Client: The target is ribosome maturation factor RimP from Erysipelotrichaceae, possibly a single domain of it: MENIDKLTKLFQPVFDECHVRLYEIVWLGNEKTLQVAIDNDAHAIDLDICAEVSEKLGVVLDKYDPIKEEYSLEVCSPGAEREIKDYAEFEQLVDEYIYVELKEPFKNMVEITGYVRSASVDAIELEYRDKAVKRTATIEKNNIRFARLAIKL

My starting design is a 92-residue minibinder: NSLKDKFRKFNKDKYIDILIYKILKEVQKNIKDKEKVKEFFEEQLEKVIKYFDKEHIKELLKRLSKVIEKIRDPEFREYMIEFKELVEELLQ

Where does it sit?

Consultant: The structures and binding outcomes here all come from computation, with nothing measured in an assay. The binder lies across a target helix bearing Leu47, Asp48, Cys50 and Ala51, and along a target strand running from Tyr71 to Cys76. It also reaches the target's loop around Ala80 and its tail, Ile151 to Leu153.

Client: The first round is Phe52Tyr/Val67Ala. The binder's loop residue Phe52 rests on target Leu47, while Val67, in its fourth helix, grazes target Leu153. Is this likely to harm binding?

Consultant: Yes, likely very harmful. The model no longer places the binder with confidence. A hydroxyl may be unwelcome beside the greasy leucine, or the small alanine may loosen the binder's packing, but the two effects can't be separated.

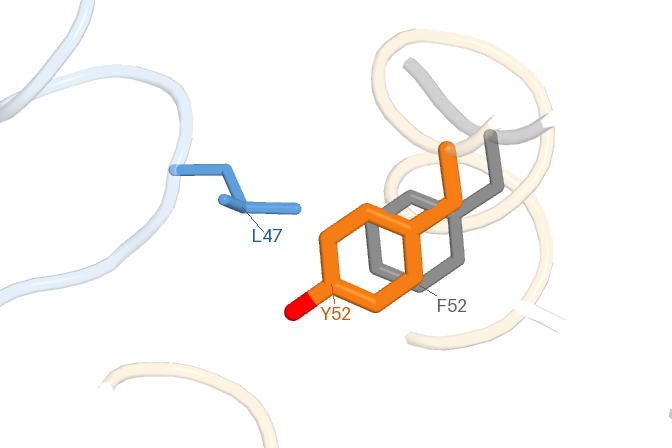
Phe52Tyr beside target Leu47, with the old side chain gray, the new one orange and the target's residues blue. Each close-up shows one of several predicted models, with close polar atoms joined by dashes; the text counts only contacts that most of the models share.

Client: What affinity change is expected for Leu3Glu? Leu3, in the binder's first helix, lies against target Asp62.

Consultant: None to speak of is predicted. Glu3 makes no lasting contact with the target. A leucine against an acid probably contributes little, so little is lost. The starting design remains the baseline.

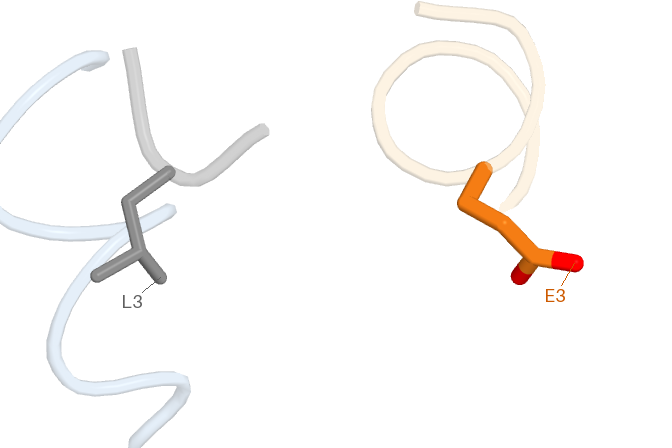
Leu3Glu, with the old binder overlaid on the new pose and no target residue near enough to draw.

Client: Phe7, in the same helix, only brushes target Ser54 and Tyr71. So if I introduce Phe7Ile, does predicted binding go down?

Consultant: No, it holds steady in the model. Ile7 forms a backbone hydrogen bond with target Tyr71, but that bond needs no particular side chain, and the ring seems dispensable. The mutation isn't kept.

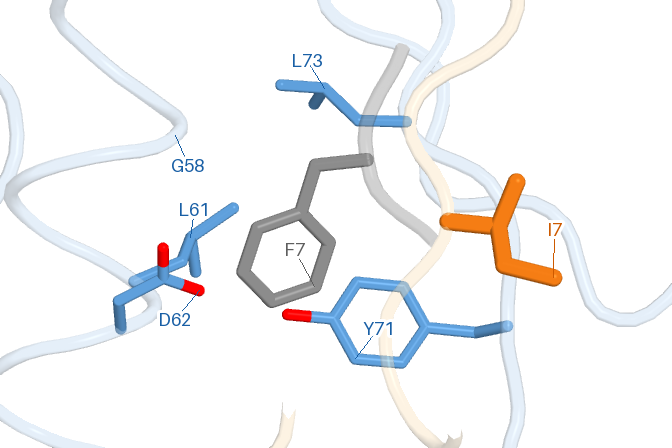
Phe7Ile near target Leu61, Asp62, Tyr71 and Leu73.

Client: Tyr51, in the binder's third helix, sits on target Leu47, Asp48 and Ala51 and hydrogen-bonds to Asp48. Does Tyr51Leu improve predicted binding?

Consultant: No, a large regression is predicted, with no reliable bound arrangement. Leucine is still hydrophobic, but it lacks the flat ring and the hydroxyl, which plausibly let tyrosine cover a nonpolar patch while bonding to the acid beside it.

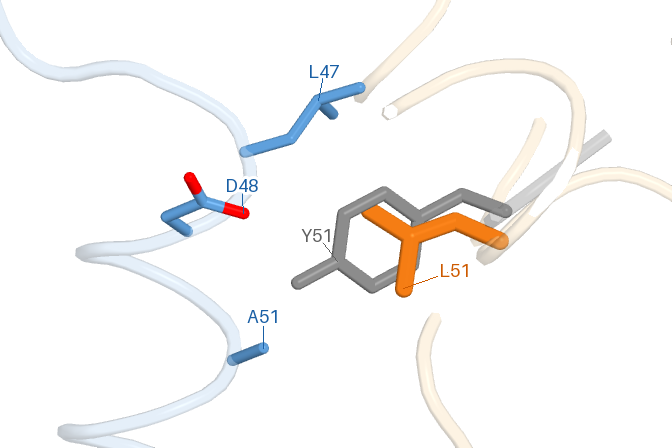
Tyr51Leu with target Leu47, Asp48 and Ala51.

Client: May I ask whether Tyr51Ala, replacing that same ring and its bond to target Asp48, is bad news for binding?

Consultant: Yes, the prediction is very bad news. Again the binder finds no convincing position. A methyl group can't donate a hydrogen bond and would presumably leave much of the patch uncovered.

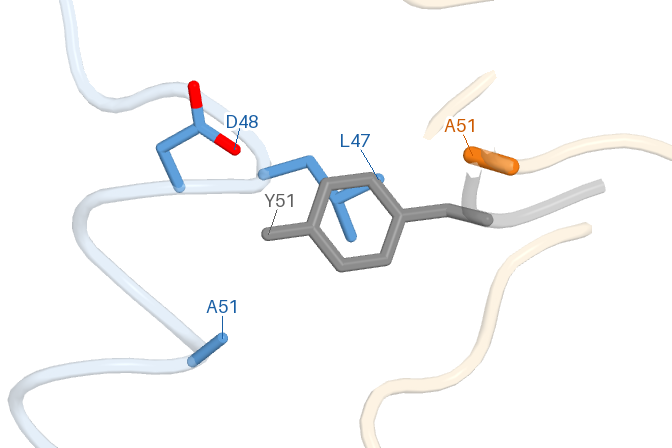
Tyr51Ala with target Leu47, Asp48 and Ala51.

Client: Predict the effect of Lys4Asn on complex formation. Lys4, in the binder's first helix, has no persistent target contact.

Consultant: Complex formation is predicted to be essentially unaffected. Asn4 just skims target Asp62, probably too lightly to matter, so the baseline stands.

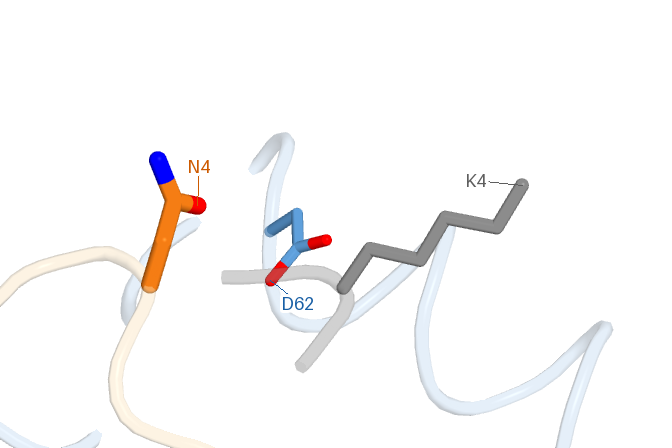
Lys4Asn near target Asp62, with the old binder overlaid on the new pose.

Client: Leu24, in the binder's second helix, presses against target Ile151 and Leu153. Is Leu24Val likely to be harmful?

Consultant: No, likely neutral, and it isn't carried forward. The shorter valine makes only glancing contact with target Ile151, Lys152 and Leu153, which suggests that tight packing from this position isn't essential.

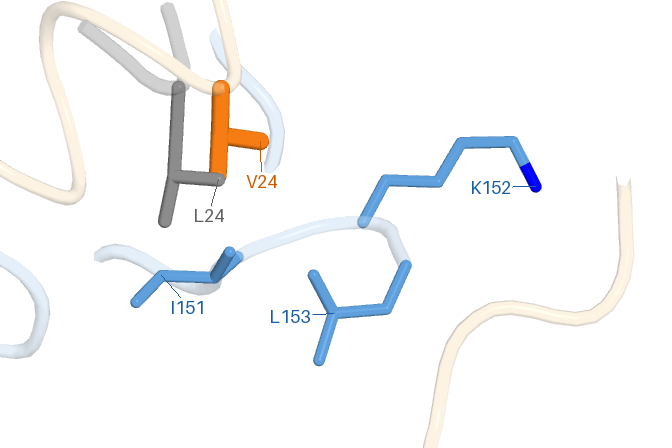
Leu24Val beside target Ile151, Lys152 and Leu153.

Client: Back to the binder's Tyr51, lying over target Leu47, Asp48 and Ala51. What affinity change is expected for Tyr51Met?

Consultant: A large predicted decrease, and once more no dependable model of the complex. With leucine, alanine and now the long, flexible methionine all failing, hydrophobicity alone appears insufficient. These mutations don't tell us whether the ring or the hydroxyl matters more.

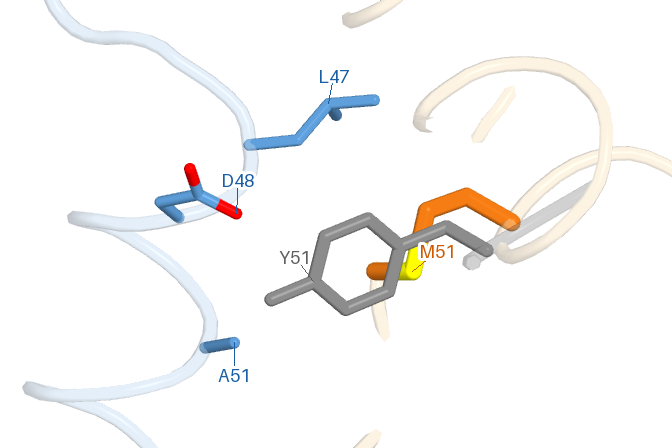
Tyr51Met with target Leu47, Asp48 and Ala51.

Client: Ile18, in the binder's second helix, nestles against target Asp46, Leu47 and Ser77. If I introduce Ile18Gln, does predicted binding go down?

Consultant: Yes, it drops in the model, and the binder shifts. Gln18 retains only target Ser77. The binder's Phe10 now meets target Leu47 and its Tyr15 meets target Asp46, but Lys22 loses its salt bridge to that aspartate and Ile71 leaves target Leu153. A polar amide is probably a poor substitute for isoleucine against Leu47.

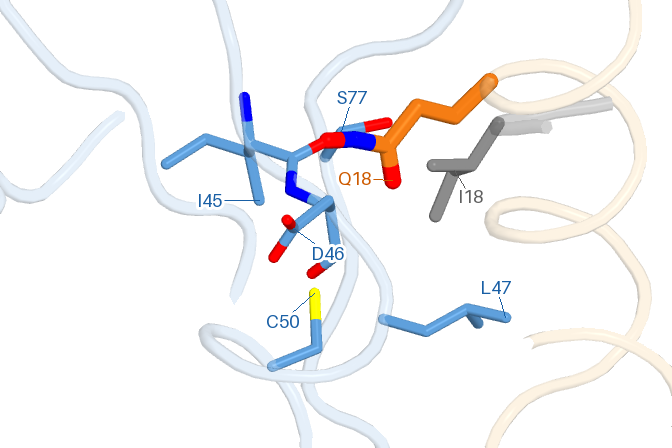
Ile18Gln among target Ile45, Asp46, Leu47, Cys50 and Ser77.

Client: Next is Leu3Trp/Tyr15Leu. Leu3 touches target Asp62. Tyr15, in the binder's second helix, rests on target Leu47 and Cys50 and hydrogen-bonds to the backbone of Val75. Is the pair an improvement?

Consultant: No, predicted binding is neither better nor worse, so neither mutation is kept. Trp3 spreads over target Gly58 and Asp62. Leu15 keeps the packing but loses the hydrogen bond, and the binder's Ile71 slips off target Leu153. Both mutations may be mild, or one may offset the other.

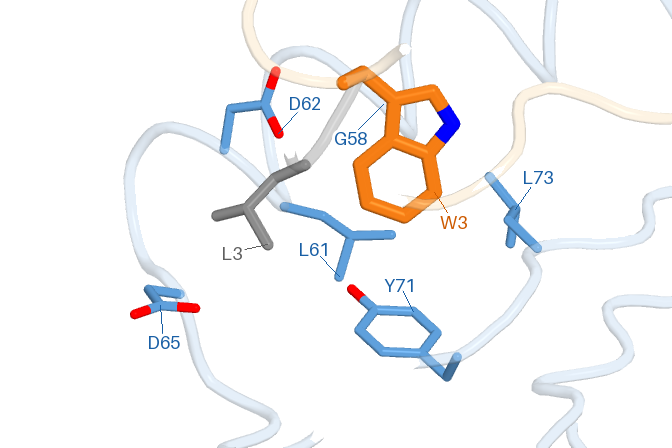
Leu3Trp near target Gly58, Leu61 and Asp62.

Client: Tyr21, in the binder's second helix, lies on target Ala80 and Ile151. Its loop residue Arg72 makes a backbone hydrogen bond with target Leu153. Would Tyr21Glu/Arg72Glu be bad news for binding?

Consultant: No, it's predicted to be good news, and this becomes the baseline. Glu21 gives up target Ile151 but stays on Ala80 and hydrogen-bonds to its backbone. Glu72 preserves the backbone bond to target Leu153. Elsewhere, the binder's Lys4 engages target Asp62, while Lys25 loses a salt bridge to target Glu96. A carboxylate can accept a bond from an exposed loop amide, which may explain the gain, though neither mutation can be credited alone.

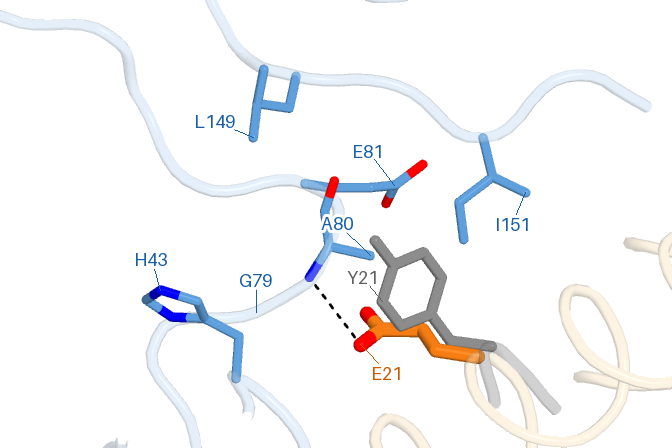
Tyr21Glu near target Gly79, Ala80, Glu81 and Ile151.

Client: Predict the effect of Phe10Trp/Asn11Phe on complex formation. In this baseline, the binder's strand residue Phe10 contacts target Ser54 and Leu73. Asn11, just past the strand, pairs its backbone with target Leu73 and both touches and hydrogen-bonds to Glu74.

Consultant: Complex formation is predicted to be disfavoured. Trp10 moves to target Ser72, and Phe11 has no stable contact. The binder's Phe7 loses its backbone bond to target Tyr71 and Lys4 leaves target Asp62, and new packing by Leu3, Phe7 and Lys12 doesn't compensate. The added bulk may disturb the pairing along the target's strand, but either mutation could be responsible.

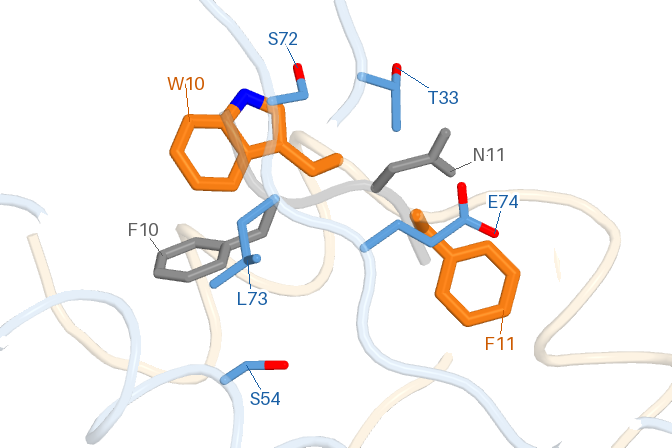
Phe10Trp/Asn11Phe with target Ser54, Ser72, Leu73 and Glu74.

Client: The binder's Tyr15 currently packs against target Leu47 and Cys50, without its earlier hydrogen bond. Is Tyr15Trp likely to be harmful?

Consultant: No, likely beneficial, and it joins the baseline. Trp15 keeps both contacts, extends to target Ala51 and hydrogen-bonds to the backbone of target Val75. The binder's Asp13 and Lys14 gain backbone-mediated bonds with target Glu74, although Asn11 loses its bond to that glutamate and Lys50 its salt bridge to target Asp48. Leucine was tolerated here in a double mutant, so an aromatic may not be required, but the indole probably fills the space better while offering an NH donor.

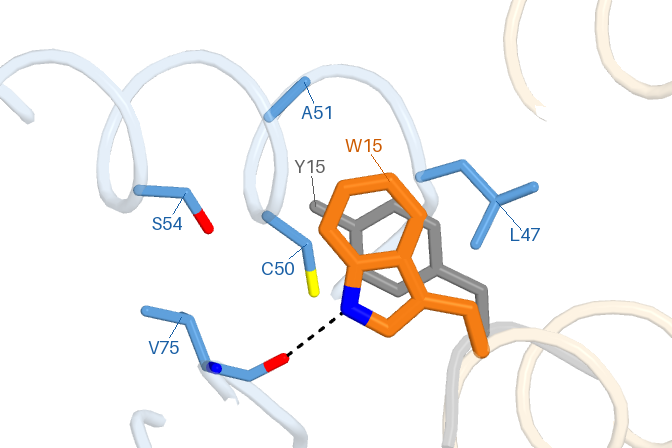
Tyr15Trp among target Leu47, Cys50, Ala51, Ser54 and Val75.

Client: Lys22, in the binder's second helix, leans on target Asp46 and forms a salt bridge with it. What affinity change is expected for Lys22Asn?

Consultant: An increase is predicted, making this the new baseline. Asn22 hydrogen-bonds to the backbone of target Ile45 instead. The binder's Lys47 gains packing on target Leu47, while Ile18 comes away from target Asp46. An exposed salt bridge on a flexible lysine is often worth little, so a short amide bonded to the backbone may position the helix better.

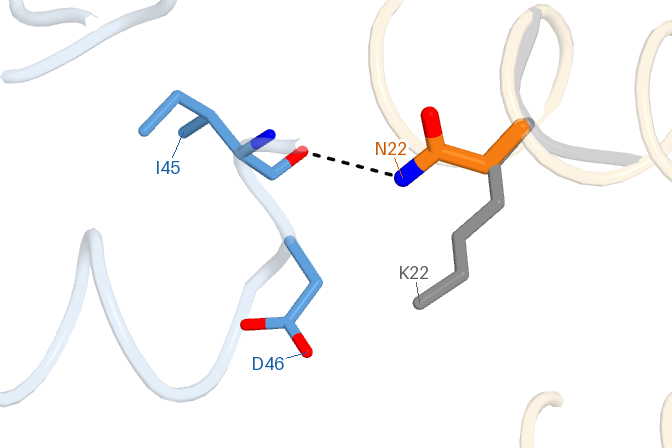
Lys22Asn beside target Ile45 and Asp46.

Client: The binder's Val67 now sits against target Leu153. So if I introduce Val67Leu, does predicted binding go down?

Consultant: Yes, it drops in the prediction. Leu67 still touches target Leu153, but the binder's Glu72 loses its backbone bond to that residue. The longer side chain may nudge the target's tail out of place. Alanine here was also part of a losing pair, which is consistent with valine being a good size but doesn't prove it.

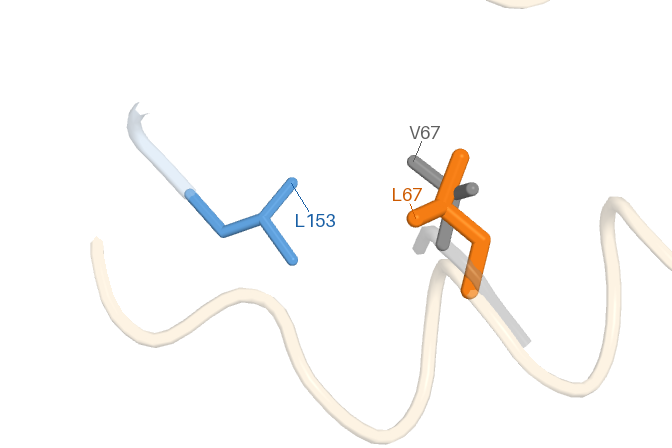
Val67Leu against target Leu153.

Client: Arg8, on the binder's strand, lies along target Gly58, Leu61, Tyr71 and Leu73, bonds to the Gly58 backbone and forms a salt bridge with Asp62. The binder's Ile18 contacts target Leu47, Cys76 and Ser77. Does Arg8Asn/Ile18Gly improve predicted binding?

Consultant: No, it's a predicted regression. Asn8 only brushes target Tyr71 and Ser72, and Gly18 hardly reaches target Ser77. The binder's Lys9 loses its backbone bond with target Tyr71, and Leu19 lifts off target Leu47. Asparagine lacks arginine's reach and charge, while glycine removes packing and can weaken a helix. Both may contribute, though only position 18 has also suffered when mutated alone.

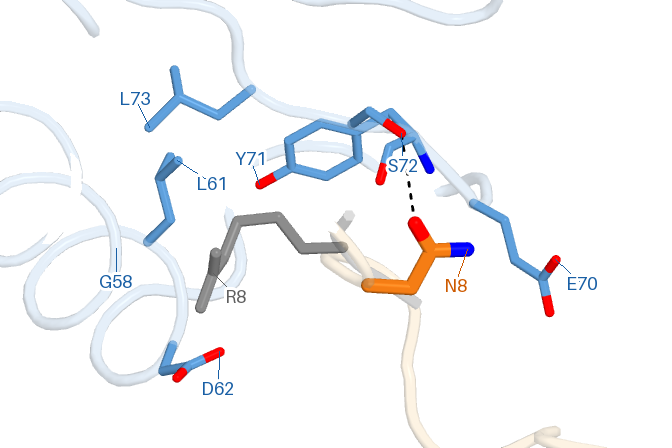
Arg8Asn near target Gly58, Leu61, Asp62, Tyr71, Ser72 and Leu73.

Client: Which design comes out best overall?

Consultant: The one carrying Tyr15Trp/Tyr21Glu/Lys22Asn/Arg72Glu. It is predicted to bind far better than the starting design, with a confidently modelled interface. Its sequence is: NSLKDKFRKFNKDKWIDILIENILKEVQKNIKDKEKVKEFFEEQLEKVIKYFDKEHIKELLKRLSKVIEKIEDPEFREYMIEFKELVEELLQ

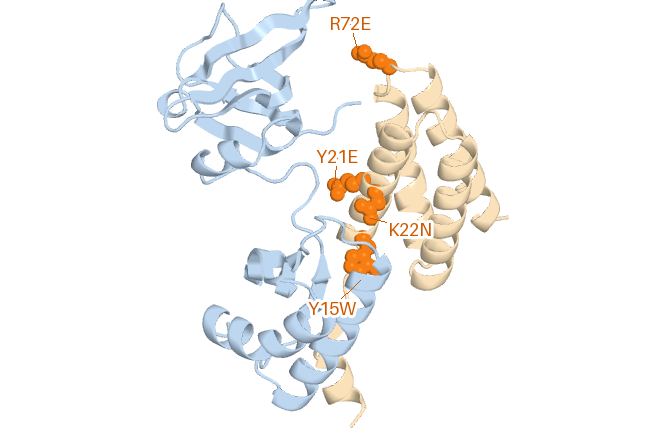
The final complex, with the target pale blue, the binder pale orange and the side chains that differ from the start as orange spheres.

Client: What does this target want from a binder?

Consultant: The predictions favor nonpolar cover around target Leu47, supplied by the binder's Trp15, Ile18, Leu19, Tyr51 and Phe52. Tyr51 is the clearest requirement, and both it and Trp15 combine a broad ring with a hydrogen bond. Short polar side chains that reach the target's backbone are favored too, namely Asn22 and, less certainly, Glu21.

The modelled interface also pairs binder residues 9 and 11 with the target's strand, flanked by a long, positive Arg8 at target Asp62. At the target's tail, it has a compact Val67 and a backbone bond from position 72. Binder positions 3, 4, 7 and 24 tolerate the mutations tried.

The predictions argue against aliphatic replacements for Tyr51, a polar side chain at 18 and leucine at 67. On the weaker evidence of paired mutations, they also disfavor added bulk at 10 and 11, shortening Arg8 and Ile18 together, and Phe52Tyr/Val67Ala.